Student: The target is recombination protein RecR, with this sequence: MNKGLEKFYELVEAFESLPTIGKKSALRLAYHIVMNDNYCGIKIAHSIENALKNITKCSRCGSMSEHEICEFCLDENRDNEKLCIVQSAKDIFVIEDSNQFDGRYFVIEELDQDVLDSLQRFILNNGVKTILFAITPSIANDAFILFIEDKLKDFDIKFTKIAQGVPTGVSLENVDILSLSKAIQSKVEI

The starting minibinder is: QSFRSKFEALVEFLQELRSGAGPDDDDLDEKLSQAIDEVFPGEDSPELRRRLARLLKEYYYEAVRQ

A model of the two together, with the target as the first chain:
């Protein structure tokens, strides 16, 4: 099946290895850069190499950075007392696009004692007073929140999390029962 | 074993418990306590343990009503 085009299908498989990219899309991408637009392919290859070489984790908060310390940790105009905890550095981009948060970030992909120690140092160094958990609602993440609250109980911190609600424009009959139950439990007075 | 992996195991435990005959309230509390001990051996905070058990119990009853 792949005889004579092994290099091409290696490229197809490389694209298919990416999340959200299926076989059909991977084939189209590979064909385009090989047969229609080689310059695009060369530019993508160089951009991949440069990103892999230069993108790292901020030594203070774990966000994406081209330097040892990220732009958020260096931004003196941000509110040091507000900390937003996320599970992935890419979620920072989503929160920033909302224009609803002016504090600092801390990324926790996996929690271990080293990360917990780094979080505690970050809290002390910045004088953090409030923590917002901006993480996907789930039982595992609710437990994660409880664990962090307990490990930080000796700090004078107000803990908050992103509110759970019914998606805008979705009929109640189409909302799963656990999400609806949580939305009702978290009802707000008007 | 990471924290996330540990709590995913607890979620699987709740799903298995839901698919069976389901324990009564006293049996549920004991099973949840045992699961927390198994997943987090040596966790000594009584308040954390109590809050985790309550969280898992709330999720269990919400899932069972379906």
């Amino acid at each position: 099946m792949n005889k004579g085009l092994e290099k091409f299908y290696e490229l197809v498989e490389a694209f298919e290895s990416l999340p959200t990219i299926g076989k059909k899309s991977a084939l189209r991408l590979a064909y385009h850069i090989v047969m229609n637009d080689n310059y695009c392919g060369i530019k993508i290859a160089h951009s991949i190499e440069n990103a892999l070489k230069n993108i790292t984790k901020c030594s203070r908060c774990g966000s994406m950075s081209e330097h040892e310390i990220c732009e958020f940790c260096l931004d003196e105009n941000r509110d040091n007392e507000k900390l937003c905890i996320v599970q992935s550095a890419k979620d920072i981009f989503v929160i920033e696009d909302s224009n609803q948060f002016d504090g600092r970030y801390f990324v926790i992909e996996e929690l271990d004692q080293d990360v917990l120690d780094s979080l505690q140092r970050f809290i002390l160094n910045n004088g953090v007073k409030t923590i917002l958990f901006a993480i996907t609602p789930s039982i595992a993440n609710d437990a994660f929140i409880l664990f962090i609250e307990d490990k930080l109980k000796d700090f004078d911190i107000k803990f908050t999390k992103i509110a759970q609600g019914v998606p805008t424009g979705v009929s109640l009959e189409n909302v799963d029962i656990l999400s609806l139950s949580k939305a009702i439990q978290s009802k707000v007075e008007i | 074993q990471s924290f996330r992996s540990k709590f995913e195991a607890l979620v699987e435990f709740l799903q298995e418990l839901r698919s069976g005959a389901g324990p009564d309230d006293d049996d549920l509390d004991e099973k949840l306590s045992q699961a927390i001990d198994e997943v987090f051996p040596g966790e000594d905070s009584p308040e954390l343990r109590r809050r985790l058990a309550r969280l898992l119990k709330e999720y269990y009853y919400e899932a069972v009503r379906q």

Tutor: Every structure and outcome here comes from comparing computed models of the complex, and none is measured.

Student: The first round is Glu43Lys+Leu48Ala. The binder's loop residue Glu43 forms a salt bridge with target Lys151 near Asp150, while Leu48, in helix 3, rests against target Leu146, Phe147 and Asp150. Is predicted binding better, worse or the same?

Tutor: Worse, so the starting design remains our baseline, the best design so far. Lys43 has no stable contact, and Ala48 reaches only target Asp150. Binder Phe40 gains contact there, but Leu55 loses target Ala143 and Leu146. Lost hydrophobic bulk is a plausible cause, though the lost salt bridge may also matter.

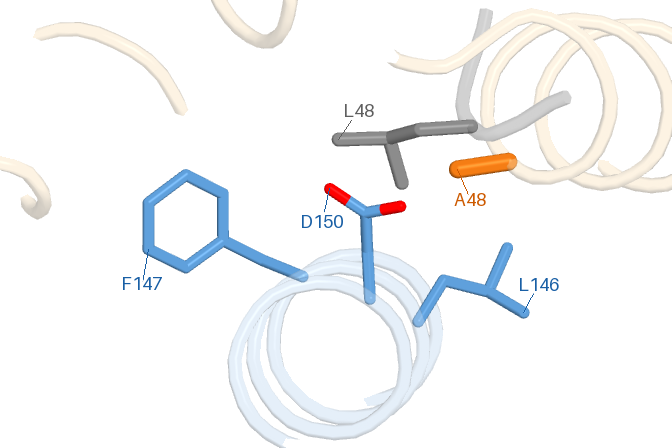
Leu48Ala beside target Leu146, Phe147 and Asp150, with the old side chain gray, the new one orange and target residues blue. Each close-up shows one of several predicted models, with close polar atoms joined by dashes; some don't hold up in repeat predictions, and the text doesn't count them.

Student: Phe13, in binder helix 1, has no lasting contact with the target. Is this a worse binder after Phe13Trp?

Tutor: No, it is predicted to bind about the same, and the baseline stays. Trp13 also makes no lasting contact, which probably explains why the larger ring is tolerated, even though binder Leu52 and Leu56 lose some packing.

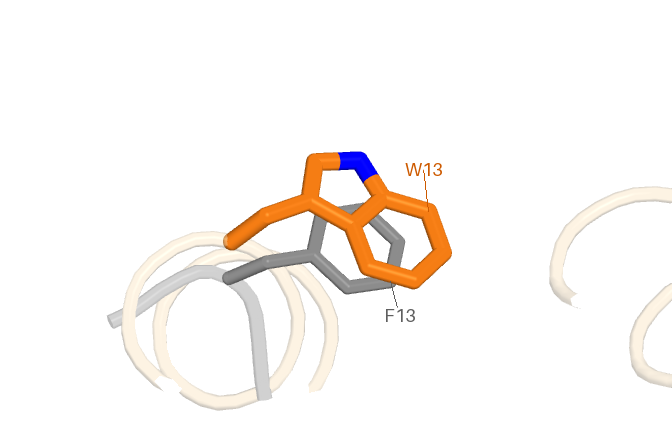
Phe13Trp, with no target residue near enough to draw.

Student: Tyr59, in binder helix 3, lies against target Ile139. Does Tyr59Leu disrupt the association?

Tutor: Yes, the predicted disruption is severe, so Tyr59 stays. The variant cannot be placed reliably on the target. Leucine is hydrophobic too, so perhaps what it lacks is tyrosine's reach or polar tip.

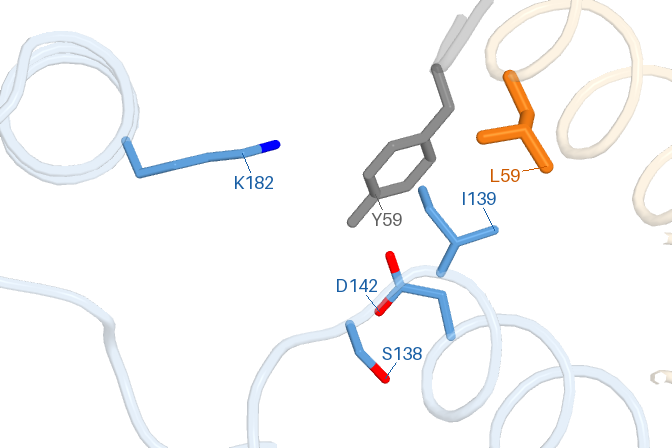
Tyr59Leu with target Ser138, Ile139, Asp142 and Lys182.

Student: Leu56, in the same binder helix, also touches target Ile139. Is Leu56Ile likely to reinforce the interaction?

Tutor: No, it is predicted to undermine it, and we keep Leu56. Ile56 only grazes target Ile139. Isoleucine has the same volume but branches closer to the backbone, which may draw its bulk away from the contact.

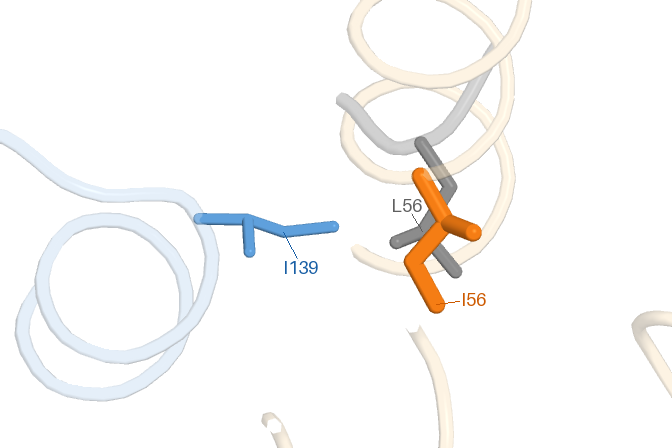
Leu56Ile beside target Ile139.

Student: Next is Arg4Glu+Leu52Lys. Arg4, in binder helix 1, brushes target Gln87, Glu109, Glu110 and Asn141, and Leu52, in helix 3, sits on target Ala143 and Leu146. Is the variant better, worse or the same as the baseline?

Tutor: Far worse in the prediction, so neither is kept. No dependable bound arrangement emerges. Glu4 would face acidic residues and Lys52 would bring a charge onto a hydrophobic patch, so either could be responsible.

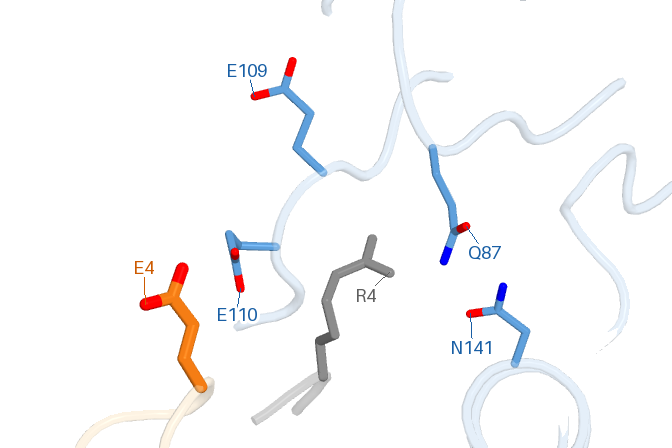
Arg4Glu, laid onto the earlier design's pose, near target Gln87, Glu109, Glu110 and Asn141.

Student: Binder Leu48 contacts target Leu146, Phe147 and Asp150. Is the binder worse after Leu48Phe?

Tutor: No, it is predicted to bind better, and this becomes the baseline. Phe48 touches the same residues, and its broad ring probably covers them more fully. Elsewhere, binder Phe3 gains a backbone hydrogen bond with target Leu111 and binder Phe7 reaches target Ile139, while the binder's Val11 and Leu52 lose packing.

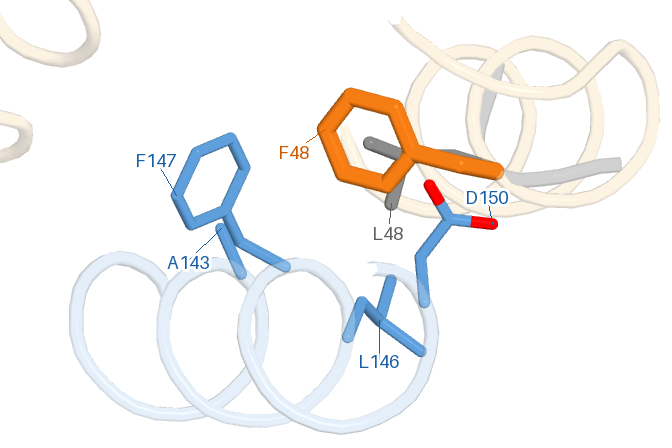
Leu48Phe among target Ala143, Leu146, Phe147 and Asp150.

Student: Binder Arg4 now forms a salt bridge with target Glu110, and binder Leu52 only skims target Ala143 and Leu146. Does Arg4Lys+Leu52Tyr disrupt association?

Tutor: Yes, modelled association suffers greatly, and the baseline stands. There is no trustworthy pose to read contacts from. Lysine preserves the charge, so I suspect tyrosine is too bulky for position 52, but the pair does not separate the effects.

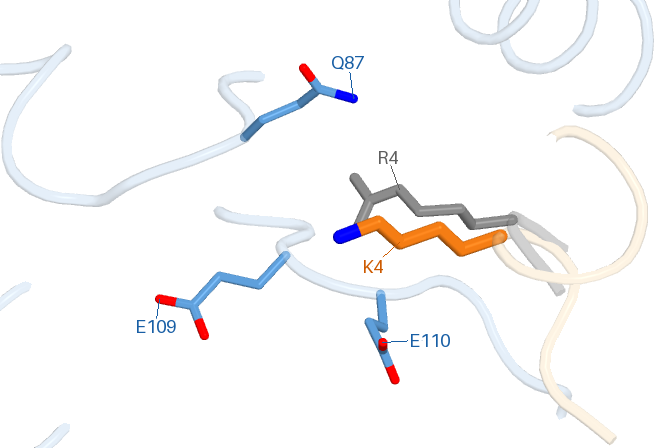
Arg4Lys near target Gln87, Glu109 and Glu110.

Student: With binder Arg4 paired to target Glu110 and binder Tyr59 against target Ile139, is Arg4Ser+Tyr59Arg likely to reinforce the interaction?

Tutor: Yes, reinforcement is predicted, and both enter the baseline. Ser4 lies against target Glu110 and hydrogen-bonds to the backbone of target Leu111 through its own backbone and its hydroxyl. Arg59 still touches target Ile139 and adds a salt bridge to Asp142. Binder Phe7 shifts from target Ile139 to Phe144 and Phe147. A small serine may let the helix settle closer to the target loop, though either replacement could supply the gain.

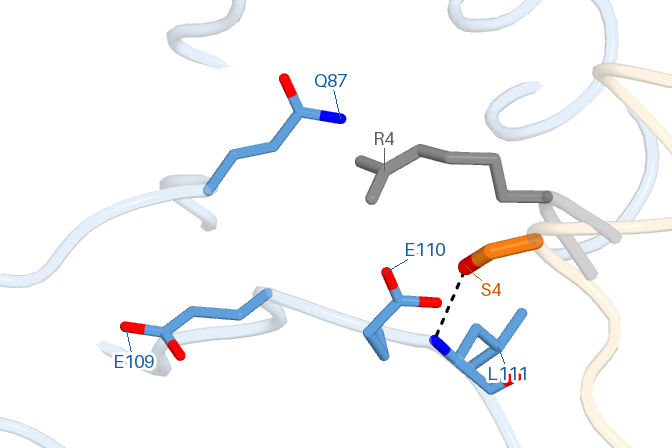
Arg4Ser with target Gln87, Glu109, Glu110 and Leu111.

Student: Binder Phe48 covers target Leu146, Phe147 and Asp150. Its helix neighbor Arg51 leans on target Leu146 and forms a salt bridge with Glu149. Is Phe48Val+Arg51Trp better, worse or the same?

Tutor: Predicted binding is far worse, so both are dropped. The model finds no convincing placement. Valine probably underfills the space the ring occupies, while tryptophan cannot supply the salt bridge.

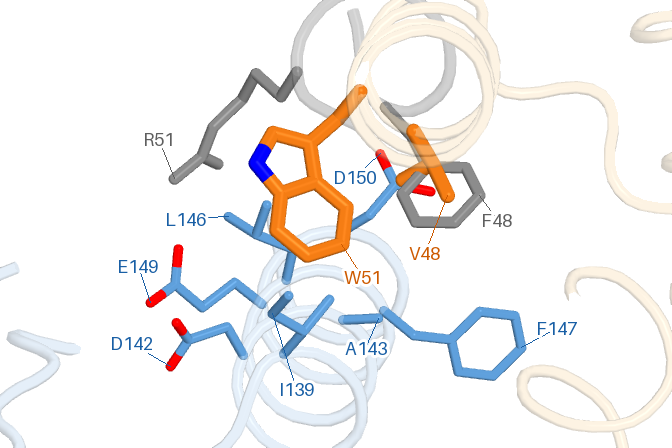
Phe48Val+Arg51Trp with target residues including Leu146, Phe147, Glu149 and Asp150.

Student: Binder Arg51 has those same contacts, and Leu55, a turn along, meets target Asp142, Ala143 and Leu146. Is the binder worse after Arg51Lys+Leu55Glu?

Tutor: Yes, it is expected to bind much worse, and the baseline holds. Its position on the target is uncertain. Glu55 would put a negative charge against hydrophobic surface and beside target Asp142, a likely penalty, though the shorter Lys51 may contribute.

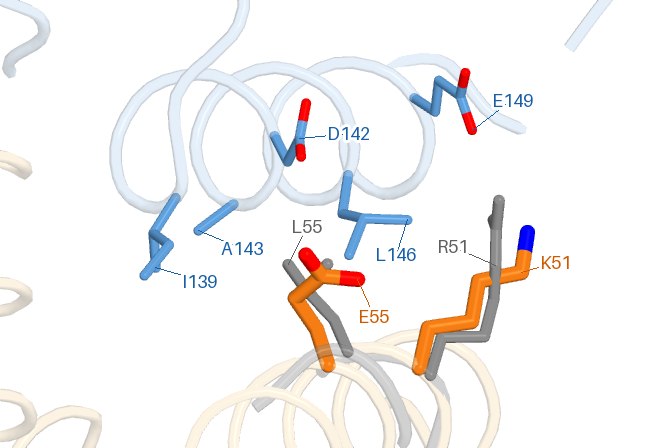
Arg51Lys+Leu55Glu with target Ile139, Asp142, Ala143, Leu146 and Glu149.

Student: The binder's loop residue Asp44 has no stable target contact, whereas Phe48 rests on target Leu146, Phe147 and Asp150. Does Asp44Asn+Phe48Met disrupt association?

Tutor: Yes, heavily in the prediction, so neither is adopted. Asn44 grazes target Phe147 and Lys151, and Met48 keeps target Leu146 and Asp150 but loses Phe147. The binder shifts, and its Phe3 backbone bonds to target Glu109 in place of Leu111. Flexible methionine may anchor the helix less well than a flat ring.

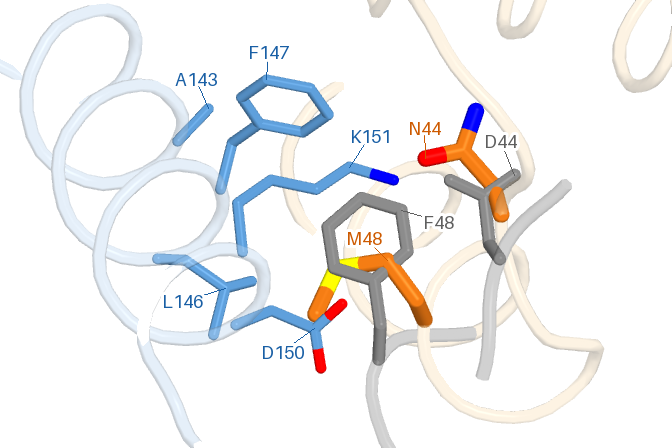
Asp44Asn+Phe48Met with target Ala143, Leu146, Phe147, Asp150 and Lys151.

Student: Ile36, in binder helix 2, makes no persistent contact with the target. Is Ile36Val likely to reinforce the interaction?

Tutor: No, the predicted interaction is left about as it is, and Ile36 stays. Val36 is also off the interface, where losing a methyl group seems to matter little.

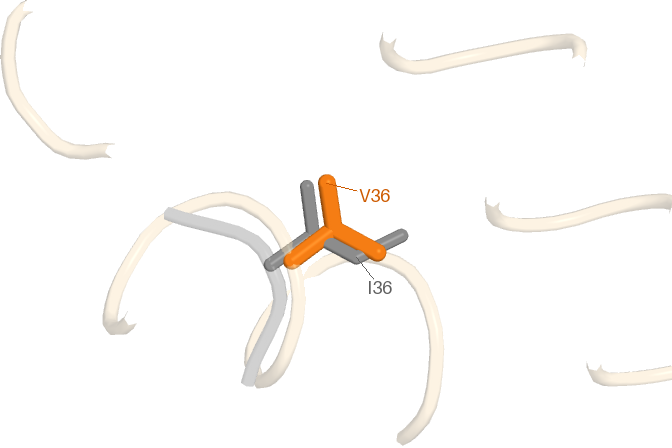
Ile36Val, with no target residue close enough to show.

Student: Binder Ser4 touches target Glu110 and bonds to the Leu111 backbone, while binder Glu43 now just brushes target Lys151. Is Ser4Phe+Glu43Gln better, worse or the same?

Tutor: Worse by prediction, so the baseline is unchanged. Phe4 lies on target Ala140 and Phe144, giving up the hydrogen bonds, and Gln43 has no stable partner. Binder Phe7 loses target Phe144 and Phe147. The new ring seems to displace useful packing while sacrificing the hold on the loop.

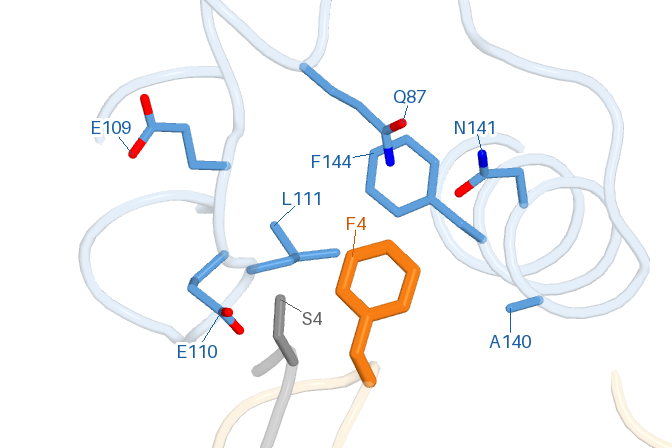
Ser4Phe with target residues including Glu110, Leu111, Ala140 and Phe144.

Student: In binder helix 1, Glu8 scarcely reaches target Ala140, and Val11 sits against target Ile139 and Ala140. Is the binder worse after Glu8Arg+Val11Ala?

Tutor: No, computed binding is better, and both join the baseline. Arg8 forms a salt bridge with target Glu110, Ala11 keeps valine's partners, and binder Phe7 gains target Leu111. Reversing a charge near an acidic loop is a reasonable explanation, but the smaller, helix-friendly alanine may help too.

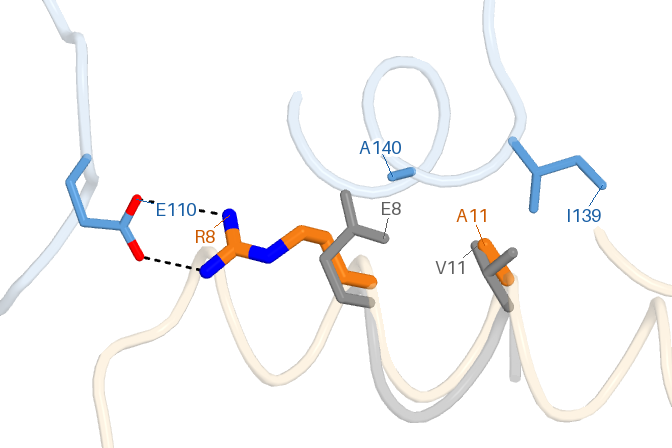
Glu8Arg+Val11Ala with target Glu110, Ile139 and Ala140.

Student: Binder Phe3 shares a backbone hydrogen bond with target Leu111 and nestles against Leu111, Asp112, Gln113 and Phe147. Binder Arg59 touches target Ile139 and pairs with Asp142, close to the like-charged Lys161. Does Phe3Arg+Arg59Lys disrupt association?

Tutor: Yes, predicted association weakens, so neither is kept. Arg3 retains the backbone bond but loses target Asp112 and Gln113, and binder Ser4 loses the bond from its own backbone to target Leu111. Lys59 preserves the packing and salt bridge, which points tentatively to the missing ring at position 3.

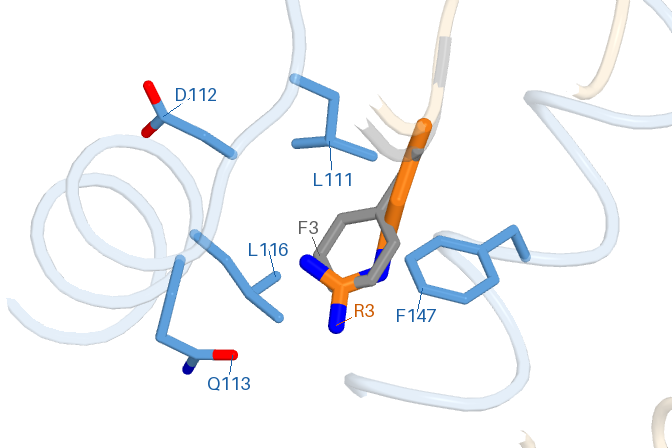
Phe3Arg with target Leu111, Asp112, Gln113, Leu116 and Phe147.

Student: Leu14, in binder helix 1, contacts target Ile139. Is Leu14Phe likely to reinforce the interaction?

Tutor: No, it is predicted to change little, and Leu14 stays. Phe14 touches target Ile139 too, and binder Leu56 regains contact there. Either hydrophobic side chain apparently suffices.

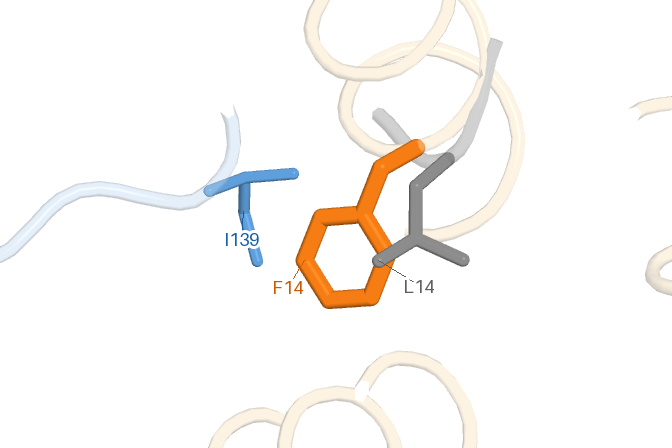
Leu14Phe beside target Ile139.

Student: Ser19, in binder helix 1, has no regular target partner, and binder Arg59 engages target Ile139 and Asp142 near Lys161. Is Ser19Ala+Arg59Tyr better, worse or the same?

Tutor: About the same in predicted binding, so the baseline remains. Ala19 stays off the interface. Tyr59 lies against target Ser138, Ile139 and Asp142, hydrogen-bonding to the last. Tyrosine and arginine thus seem to do a similar job, which suggests that Ser4 supplies much of the gain from Arg4Ser+Tyr59Arg.

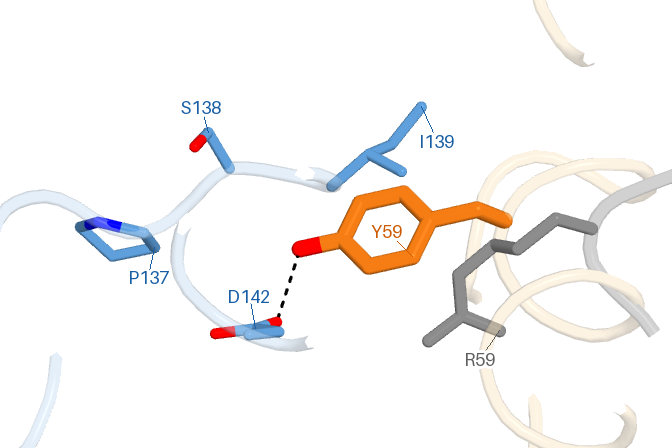
Arg59Tyr with target Pro137, Ser138, Ile139 and Asp142.

Student: Glu47, in binder helix 3, makes no sustained target contact. Is the binder worse after Glu47Arg?

Tutor: No, it is expected to bind about the same, and Glu47 stays. Arg47 forms a salt bridge with target Asp150, so the contacts alone do not explain the result. An ion pair exposed to water may add little.

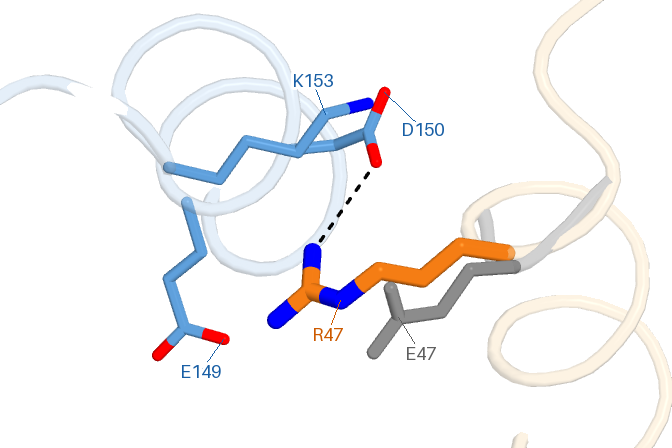
Glu47Arg near target Glu149, Asp150 and Lys153.

Student: Which design is best overall?

Tutor: The one carrying Arg4Ser+Glu8Arg+Val11Ala+Leu48Phe+Tyr59Arg. It is predicted to bind far better than the start, with a confidently modelled interface. Its sequence is: QSFSSKFRALAEFLQELRSGAGPDDDDLDEKLSQAIDEVFPGEDSPEFRRRLARLLKERYYEAVRQ

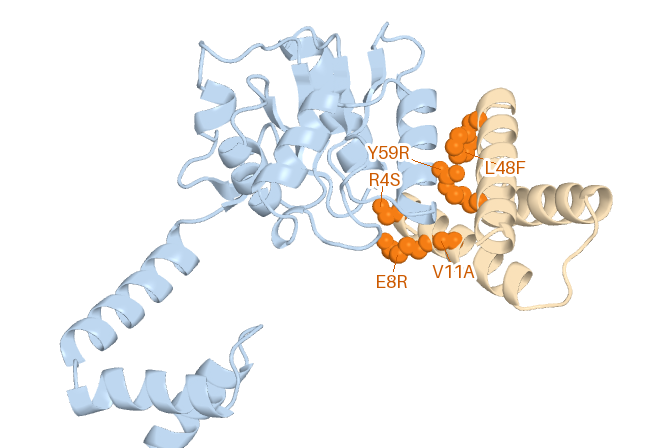
The whole final complex, with the target pale blue, the binder pale orange and side chains that differ from the start as orange spheres.

Student: What does this target want from a binder?

Tutor: The predictions favor a close-fitting hydrophobic cover for the target helix bearing Ile139, Ala143, Leu146 and Phe147. On the binder, that means aromatic rings at 3, 7 and 48, leucines at 52 and 55, alanine fitting at 11, and leucine or phenylalanine at 14. Binder Phe3 and a small serine at 4 also hold the backbone of target Leu111.

Around that core, they favor partners for the target's acidic residues: binder Ser2 and Arg8 for Glu110, binder Arg51 for Glu149, and binder Ser45 for Asp150. Position 59 suits a long side chain with a polar tip, such as arginine or tyrosine, spanning target Ile139 and Asp142.

They disfavor leucine at binder position 59 and isoleucine at 56. Paired replacements also argue, less directly, against smaller or more flexible residues at 48, charges at 3, 52 or 55, and bulky rings at 4 or 52. Conservative changes away from the interface, or an extra salt bridge from position 47, bring no clear predicted gain.